The target was an antibiotic biosynthesis monooxygenase from Massilia, or possibly one domain of it, with the sequence: MTGTAFIITFTTRPEAASDFRAMLENLKRDLPAVAGCRGVSIFRAKDDPAVFTLVEQWDSEQAHKAHIDRLTGSGGWDAIAACLLEPPSGRYVSQL

The starting binder was a nanobody (VHH), numbered here sequentially rather than by an antibody scheme: QVQLQESGGGLVQAGGSLRLSCAASGSISKLLPMDWDRQAPGKQRELVATILRDGSTIYADSVKGRFTISRDNAKNTVYLQMNSLKPEDTAVYYCNAKVRAGPASFEQYWGQGTQVTVSS

The two are predicted to dock like this:
Amino acid sequence: MTGTAFIITFTTRPEAASDFRAMLENLKRDLPAVAGCRGVSIFRAKDDPAVFTLVEQWDSEQAHKAHIDRLTGSGGWDAIAACLLEPPSGRYVSQL
Amino acid sequence: QVQLQESGGGLVQAGGSLRLSCAASGSISKLLPMDWDRQAPGKQRELVATILRDGSTIYADSVKGRFTISRDNAKNTVYLQMNSLKPEDTAVYYCNAKVRAGPASFEQYWGQGTQVTVSS
């Protein structure tokens, strides 16, 4: 079964960085239990405490999109977006 | 595809009150998450208050207890009630809406802003 990775970078409002980090710690614990998720690695930029990058491993793009749809429907995406200074940048990637 | 129009700004004495309105129109859902931000001269734009789709609210510490964000879904309008105004509240106030644009992304729409000036 060919998997995929999703890399996404979030830039928070400076005042939201601590709350966002707490959200990401919960996500790190919870995301691997989501259907189709194989794992997640979470990084904070060394030069900017408001910038966070996630590398997520998924069974497929469809599994990831289904997760995002559920997150949106539950209001979880709204809570994430409220912390952000700008739209996040994300893309599906293949390991070389 | 979304237009936001702020109104209700003006000049007020310290200790006074103002109510800002942000009317949304265009291709929108009436349940959009909406923010009020402000920007004082020479400073970065900062969050003042947010109202989420479920009605929950978030406030900056500097305004908590003095400002109240609320929404009238029938009018697609968000309000910011500002009480006990201080000279430090002087800024251009902007409303912002975030609309989901794709997997893990959104577009932001901003109003043109309304000036609030608090004199001592």

The site combined target helices (including T72, W77, D78 and A81), a strand bearing F6, and loops carrying R13 and L84 to P88. The starting nanobody met it through all three CDR loops and part of its framework. All structures were computed, and every statement about binding is a prediction drawn from a modeled interface, not a measurement. Each mutant was built on and compared with the current lead, initially the starting design.

## Mutant 1: R53H

The first substitution modeled was R53H, and it appeared to impair binding. In CDR2, R53 had formed a salt bridge with target D78 and a hydrogen bond to the target T72 backbone. The mutant could not be placed reliably. Histidine, shorter and mostly neutral, was probably a poor partner for the aspartate.

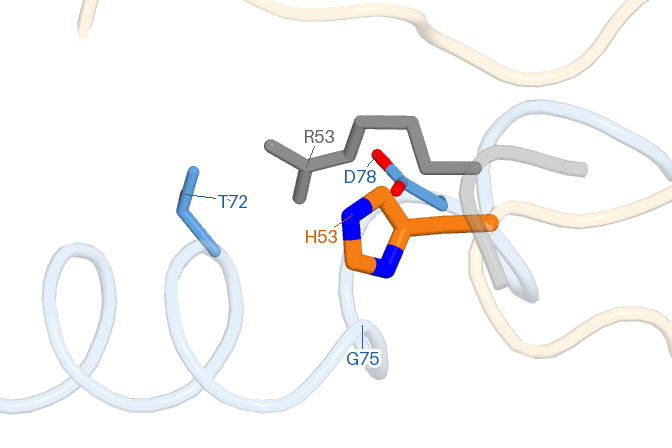
R53H near target T72, G75 and D78, with the old side chain gray, the new one orange and target residues blue. In every panel, a dashed line is a polar contact in that particular model; a bond that most other predictions lack is treated as absent in the text.

## Mutant 2: S105Y

With S105Y applied, predicted binding was greatly reduced. This CDR3 serine had only grazed target W77, P87 and P88. No dependable binding mode emerged for tyrosine, whose ring may have been too large for the space.

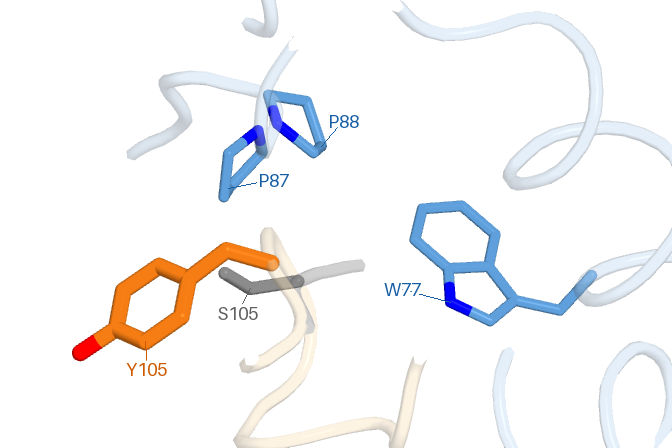
S105Y beside target W77, P87 and P88.

## Mutant 3: F106H

For F106H, the predicted outcome was a large loss of affinity. In CDR3, F106 had rested against target A81, L84, E86, P87 and P88. The mutant's placement was uncertain, suggesting that a smaller, polar ring could not serve this mostly nonpolar patch.

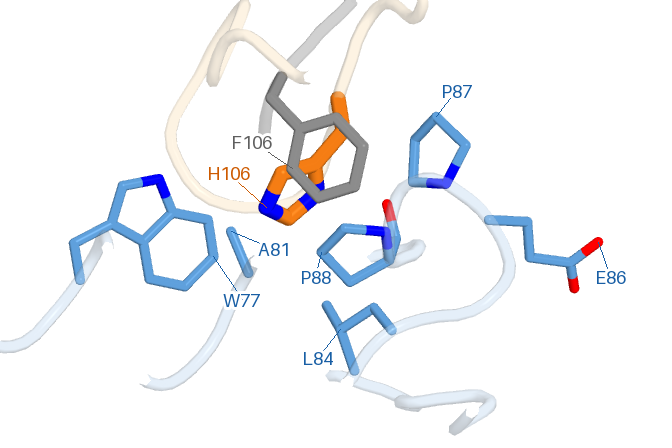
F106H laid onto the earlier pose, with target W77, A81, L84 and E86 to P88.

## Mutant 4: K98L

K98L was modeled next and appeared to impair binding severely. The CDR3 lysine had touched target A81 while lying near the like charge of target R13. Removing that charge left no credible complex, so the lysine's reach or polar tip presumably outweighed any repulsion.

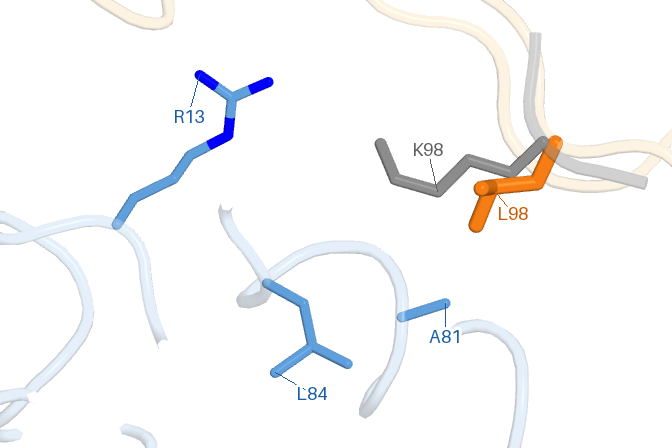
K98L laid onto the earlier pose, with target R13, A81 and L84.

## Mutant 5: L52F and F106G

With L52F and F106G applied, binding was expected to fall sharply. L52 in CDR2 had brushed target D78, A79 and A82, while glycine removed the whole ring at binder position 106. No reliable pose resulted. The lost ring was a plausible cause, although the two effects were not separated.

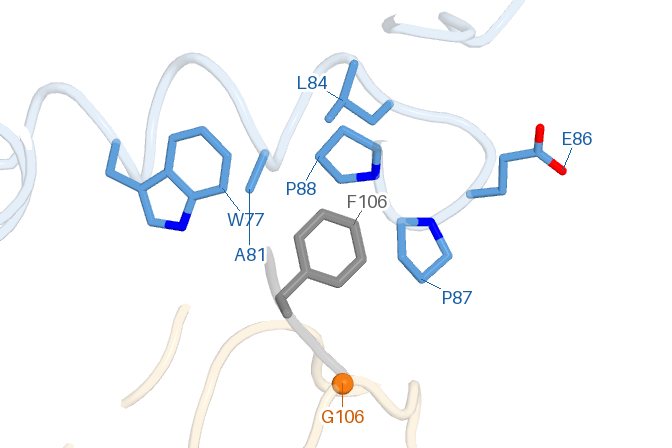
F106G laid onto the earlier pose, with target W77, A81, L84 and E86 to P88.

## Mutant 6: I28T and P33G

For I28T and P33G, both in CDR1, the prediction was a gain of affinity. Neither residue at position 28 touched the target steadily, and glycine gave up the proline's contact with target D78.

The new contacts arose in CDR3: P103 met target Y92, A104 met target I68, and S105 hydrogen-bonded to the target P88 backbone, while R100 lost its hydrogen bond to target T72. The binder may have settled differently, but neither substitution could be credited alone. This mutant became the current lead.

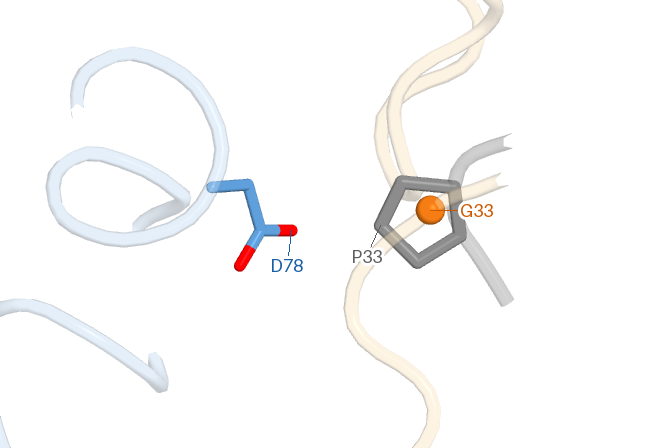
P33G beside target D78.

## Mutant 7: P103L and F106V

Modeled together, P103L and F106V appeared to weaken binding greatly, and no trustworthy pose was found. Binder P103 had lain against target Y92, and F106 against the patch around target P87. Leucine may have loosened CDR3, and valine, although nonpolar, probably covered too little surface.

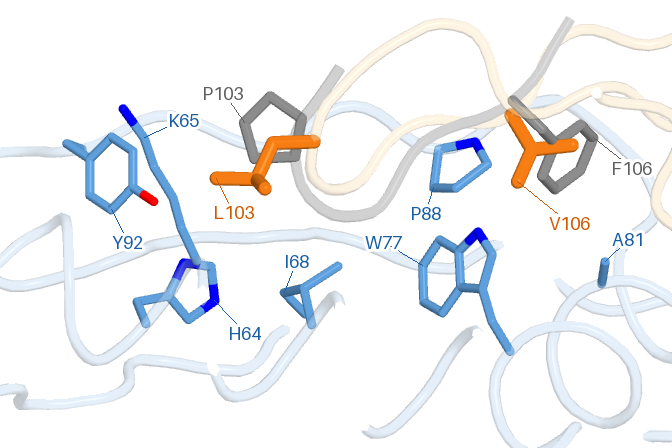
P103L and F106V with target H64, K65, I68, W77, A81, P88 and Y92.

## Mutant 8: D35Q

With D35Q applied, predicted binding was roughly maintained. The CDR1 aspartate's salt bridge with target R13 gave way to faint contact with target R13 and A82. That bridge seemed dispensable, perhaps because framework D37 also paired with the arginine. The current lead kept D35.

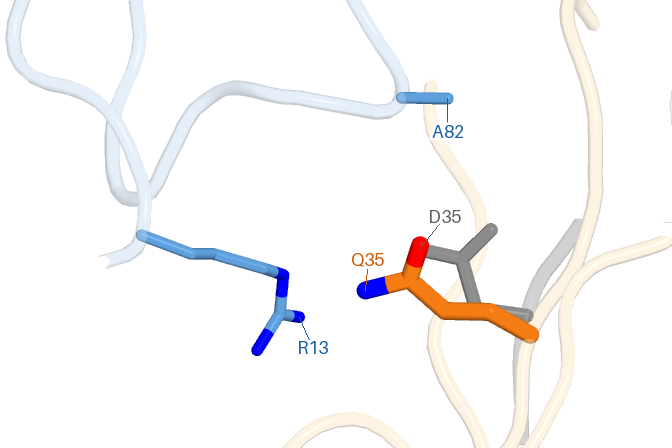
D35Q near target R13 and A82.

## Mutant 9: L32D and F106E

For L32D and F106E, a large loss of affinity was predicted, with no convincing pose. L32 in CDR1 had leaned on target W77 and D78, and F106 on a patch that included target E86. Each substitution thus put an acid where a nonpolar group had adjoined a target acid, and either could have caused repulsion.

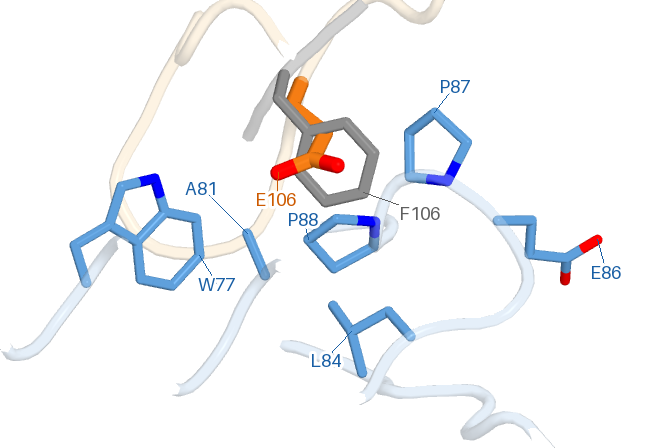
F106E laid onto the earlier pose, with target W77, A81, L84 and E86 to P88.

## Mutant 10: A104L

The model of A104L indicated greatly enhanced binding. This CDR3 leucine touched the same target residues as alanine, F6, I68 and W77, and probably filled the hydrophobic pocket between them more completely.

Elsewhere, binder K98 gained a hydrogen bond to the target L84 backbone, and framework L47 and E46 approached target E15, the latter charge against like charge. Three links disappeared: binder R53 to the target T72 backbone, R100 to target D69, and P103 to target Y92. This mutant became the current lead.

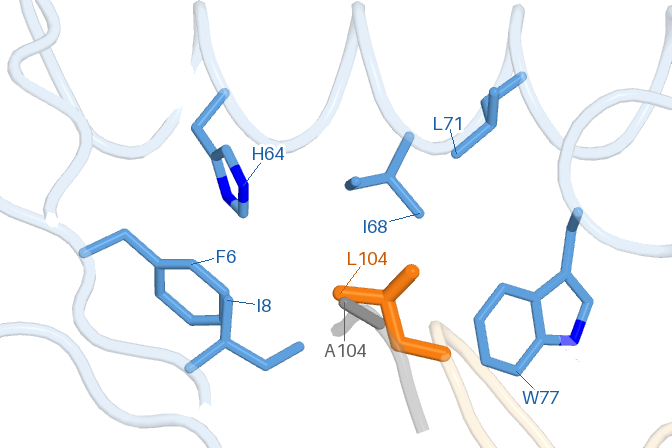
A104L among target F6, I8, H64, I68, L71 and W77.

## Mutant 11: K98R and F106Y

With K98R and F106Y applied, computed binding dropped steeply. Arginine lost the lysine's hydrogen bond to the target L84 backbone and sat near positively charged target R13. Tyrosine bonded to the target E86 backbone but left target L84, and binder Q108 lost its bond to the target L85 backbone. A poorer fit along this target loop may explain the result.

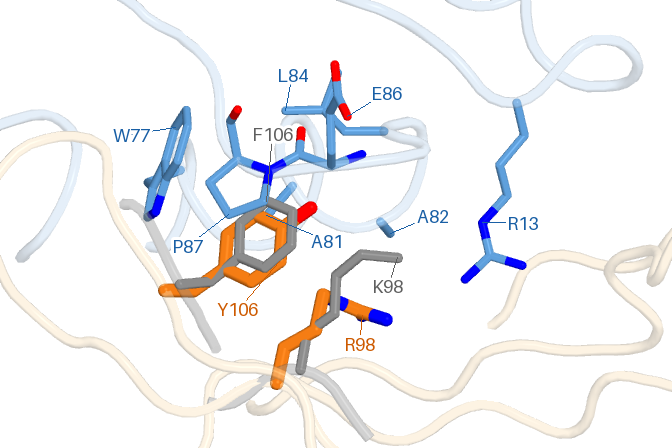
K98R and F106Y with target R13, W77, A81, A82, L84, E86 and P87.

## Mutant 12: L32H and L52W

For L32H and L52W, the predicted outcome was much lower affinity. Histidine hydrogen-bonded to target D78 and touched A81, but gave up the leucine's contact with target W77. Tryptophan kept target A82 and exchanged A79 for M23 and C83. These new contacts evidently did not replace the fit of the two leucines.

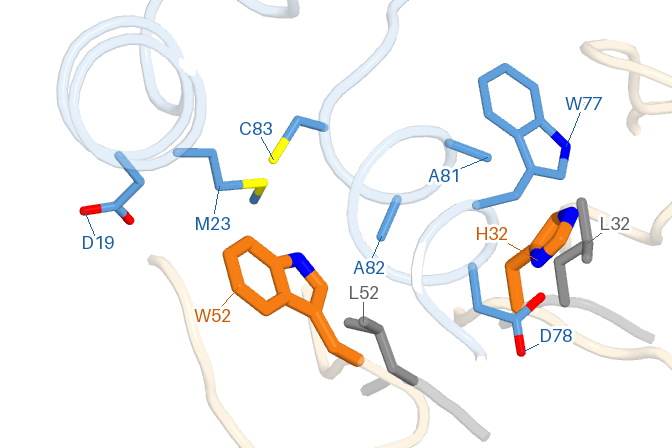
L32H and L52W with target D19, M23, W77, D78, A81, A82 and C83.

## Mutant 13: L52Y and S105N

L52Y and S105N, modeled jointly, appeared to impair binding. Tyrosine retained target A82 but lost A79. Where serine had skimmed target W77 and P87, asparagine made a backbone hydrogen bond to W77. The small target alanines may have suited leucine better than a ring, though this was not tested alone.

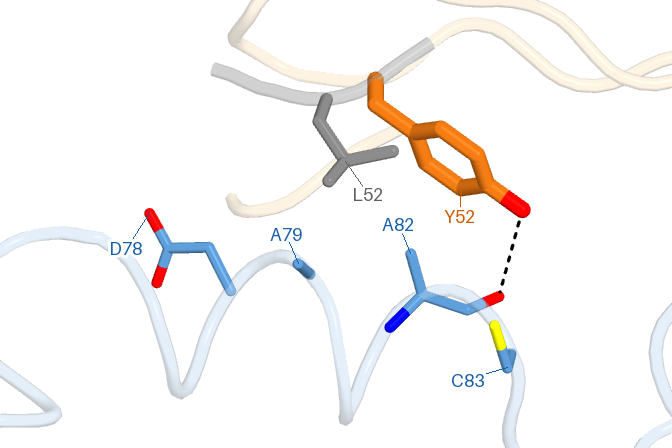
L52Y near target D78, A79, A82 and C83.

## Mutant 14: R53I and L104R

With R53I and L104R applied, binding was predicted to be far weaker, and the complex could not be modeled with confidence. Isoleucine could not preserve the salt bridge to target D78. Arginine replaced the leucine nestled among target F6, I68 and W77, where burying a charge would probably be costly.

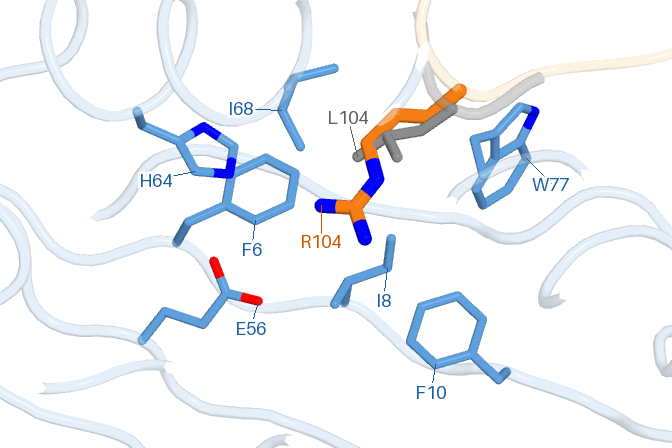
L104R among target F6, I8, F10, E56, H64, I68 and W77.

## Mutant 15: G33L and R100L

For G33L and R100L, the prediction was higher affinity. Glycine had made no steady contact, whereas L33 covered target A81 and A82. In CDR3, R100 had by then only grazed target T72 and W77, whereas L100 settled against T72.

Binder K98 also gained a hydrogen bond to the target A81 backbone, L104 reached target I8, and E46 moved away from target E15. Added nonpolar contact probably helped, although neither leucine was isolated. This mutant became the current lead.

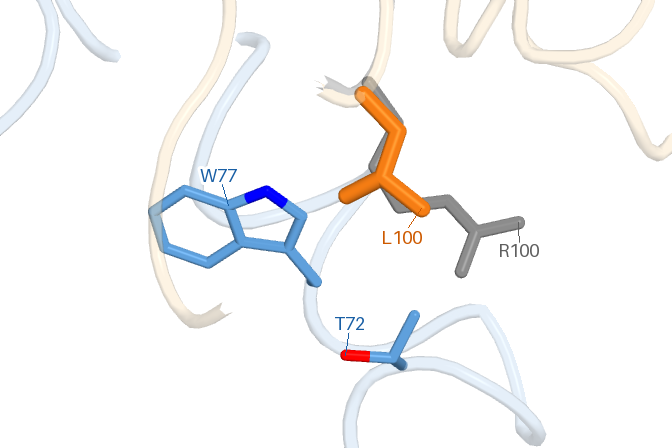
R100L beside target T72 and W77.

## Mutant 16: R53S and L104A

The model carrying R53S and L104A pointed to severely impaired binding. Serine replaced the salt bridge to target D78 with a hydrogen bond. Alanine kept target F6 and W77 but lost I8 and I68, and binder L47 lost its backbone bond to target E15. A partly emptied pocket and a weaker charge interaction probably both contributed.

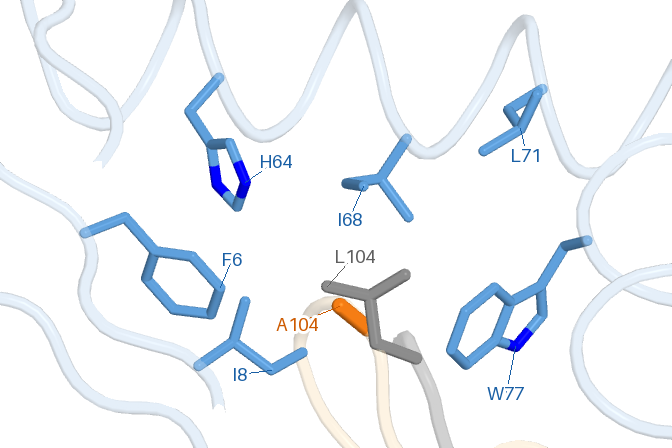
L104A among target F6, I8, H64, I68, L71 and W77.

## Mutant 17: S105G

With S105G applied, predicted binding was reduced. Glycine retained the backbone hydrogen bond that serine now made to target W77, but binder L100 lost contact with target T72. The local contacts did not explain the decline; a more flexible CDR3 was one possibility.

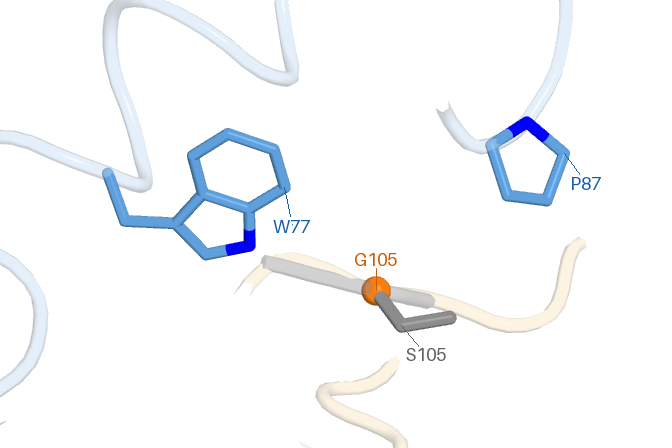
S105G beside target W77 and P87.

## Mutant 18: K98R and L104A

For K98R and L104A, a loss of affinity was predicted. Arginine kept the hydrogen bonds to the backbone of target A81 and L84 and added one to L85, while binder Q108 lost its own bond there. Alanine again gave up target I8 and I68. Given mutant 10, the underfilled pocket was the likelier cause.

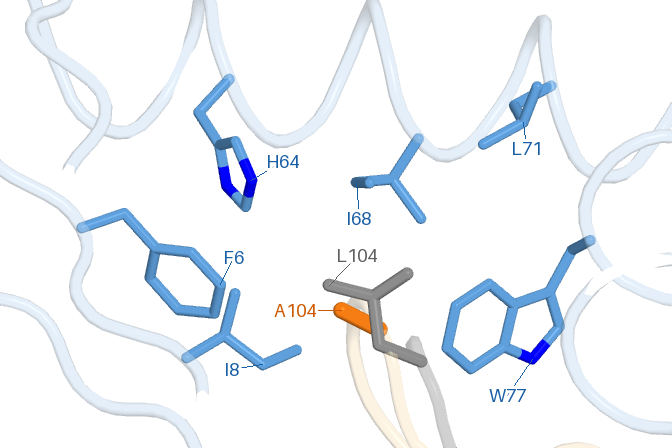
L104A with target F6, I8, H64, I68, L71 and W77.

## Mutant 19: R53I

Modeled alone, R53I appeared to impair binding. The salt bridge with target D78 dwindled to a glancing contact. As with R53H, this suggested that the position needed a long, positively charged side chain.

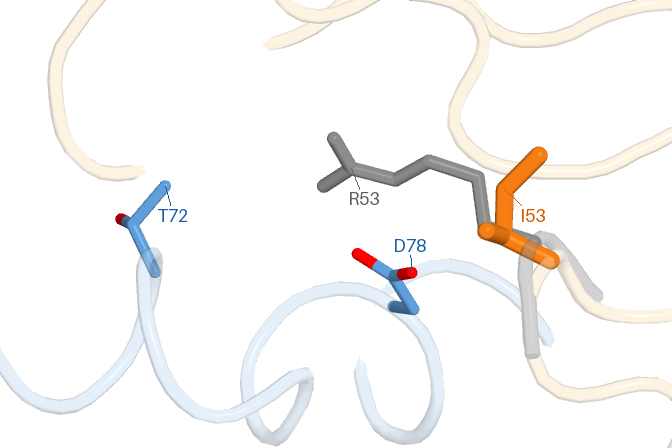
R53I near target T72 and D78.

## The resulting design

The best design was mutant 15, which differed from the start by I28T, P33L, R100L and A104L. Its modeled interface was confident, and its predicted binding was far stronger than that of the start.

Its sequence was: QVQLQESGGGLVQAGGSLRLSCAASGSTSKLLLMDWDRQAPGKQRELVATILRDGSTIYADSVKGRFTISRDNAKNTVYLQMNSLKPEDTAVYYCNAKVLAGPLSFEQYWGQGTQVTVSS

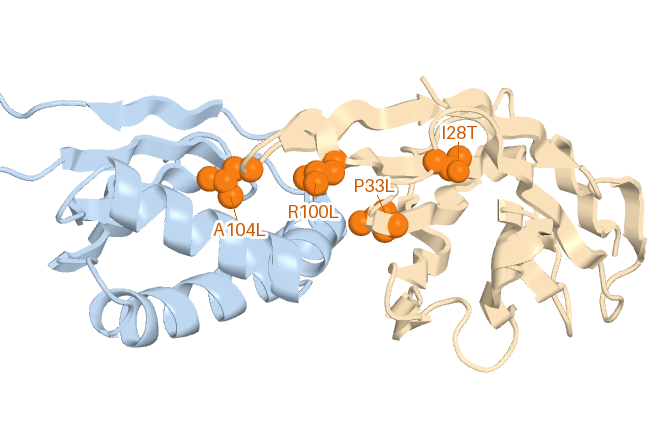
The final complex, with the target pale blue, the binder pale orange and side chains that differ from the start as orange spheres.

## What the predictions favored

The predictions favored a nonpolar core in CDR3. Leucine at binder position 104 filled the pocket of target F6, I8, I68 and W77, and phenylalanine at 106 covered target A81, L84, E86 and P87. Every mutant that replaced either fared worse. Leucines at binder positions 33 and 100, introduced together, extended the contact to target A82 and T72.

Around this core, the models preferred binder R53 opposite target D78, K98 reaching the backbone of target A81 and L84, and serine at 105. The salt bridge from binder D35 to target R13 appeared optional, while that from D37 went untested.

The changes to avoid were shrinking or charging position 104, altering the ring at 106, removing the positive charge at 53 or 98, and putting tyrosine or glycine at 105. Polar residues at 32 and aromatic ones at 52 also seemed unfavorable, although they were tried only alongside other substitutions.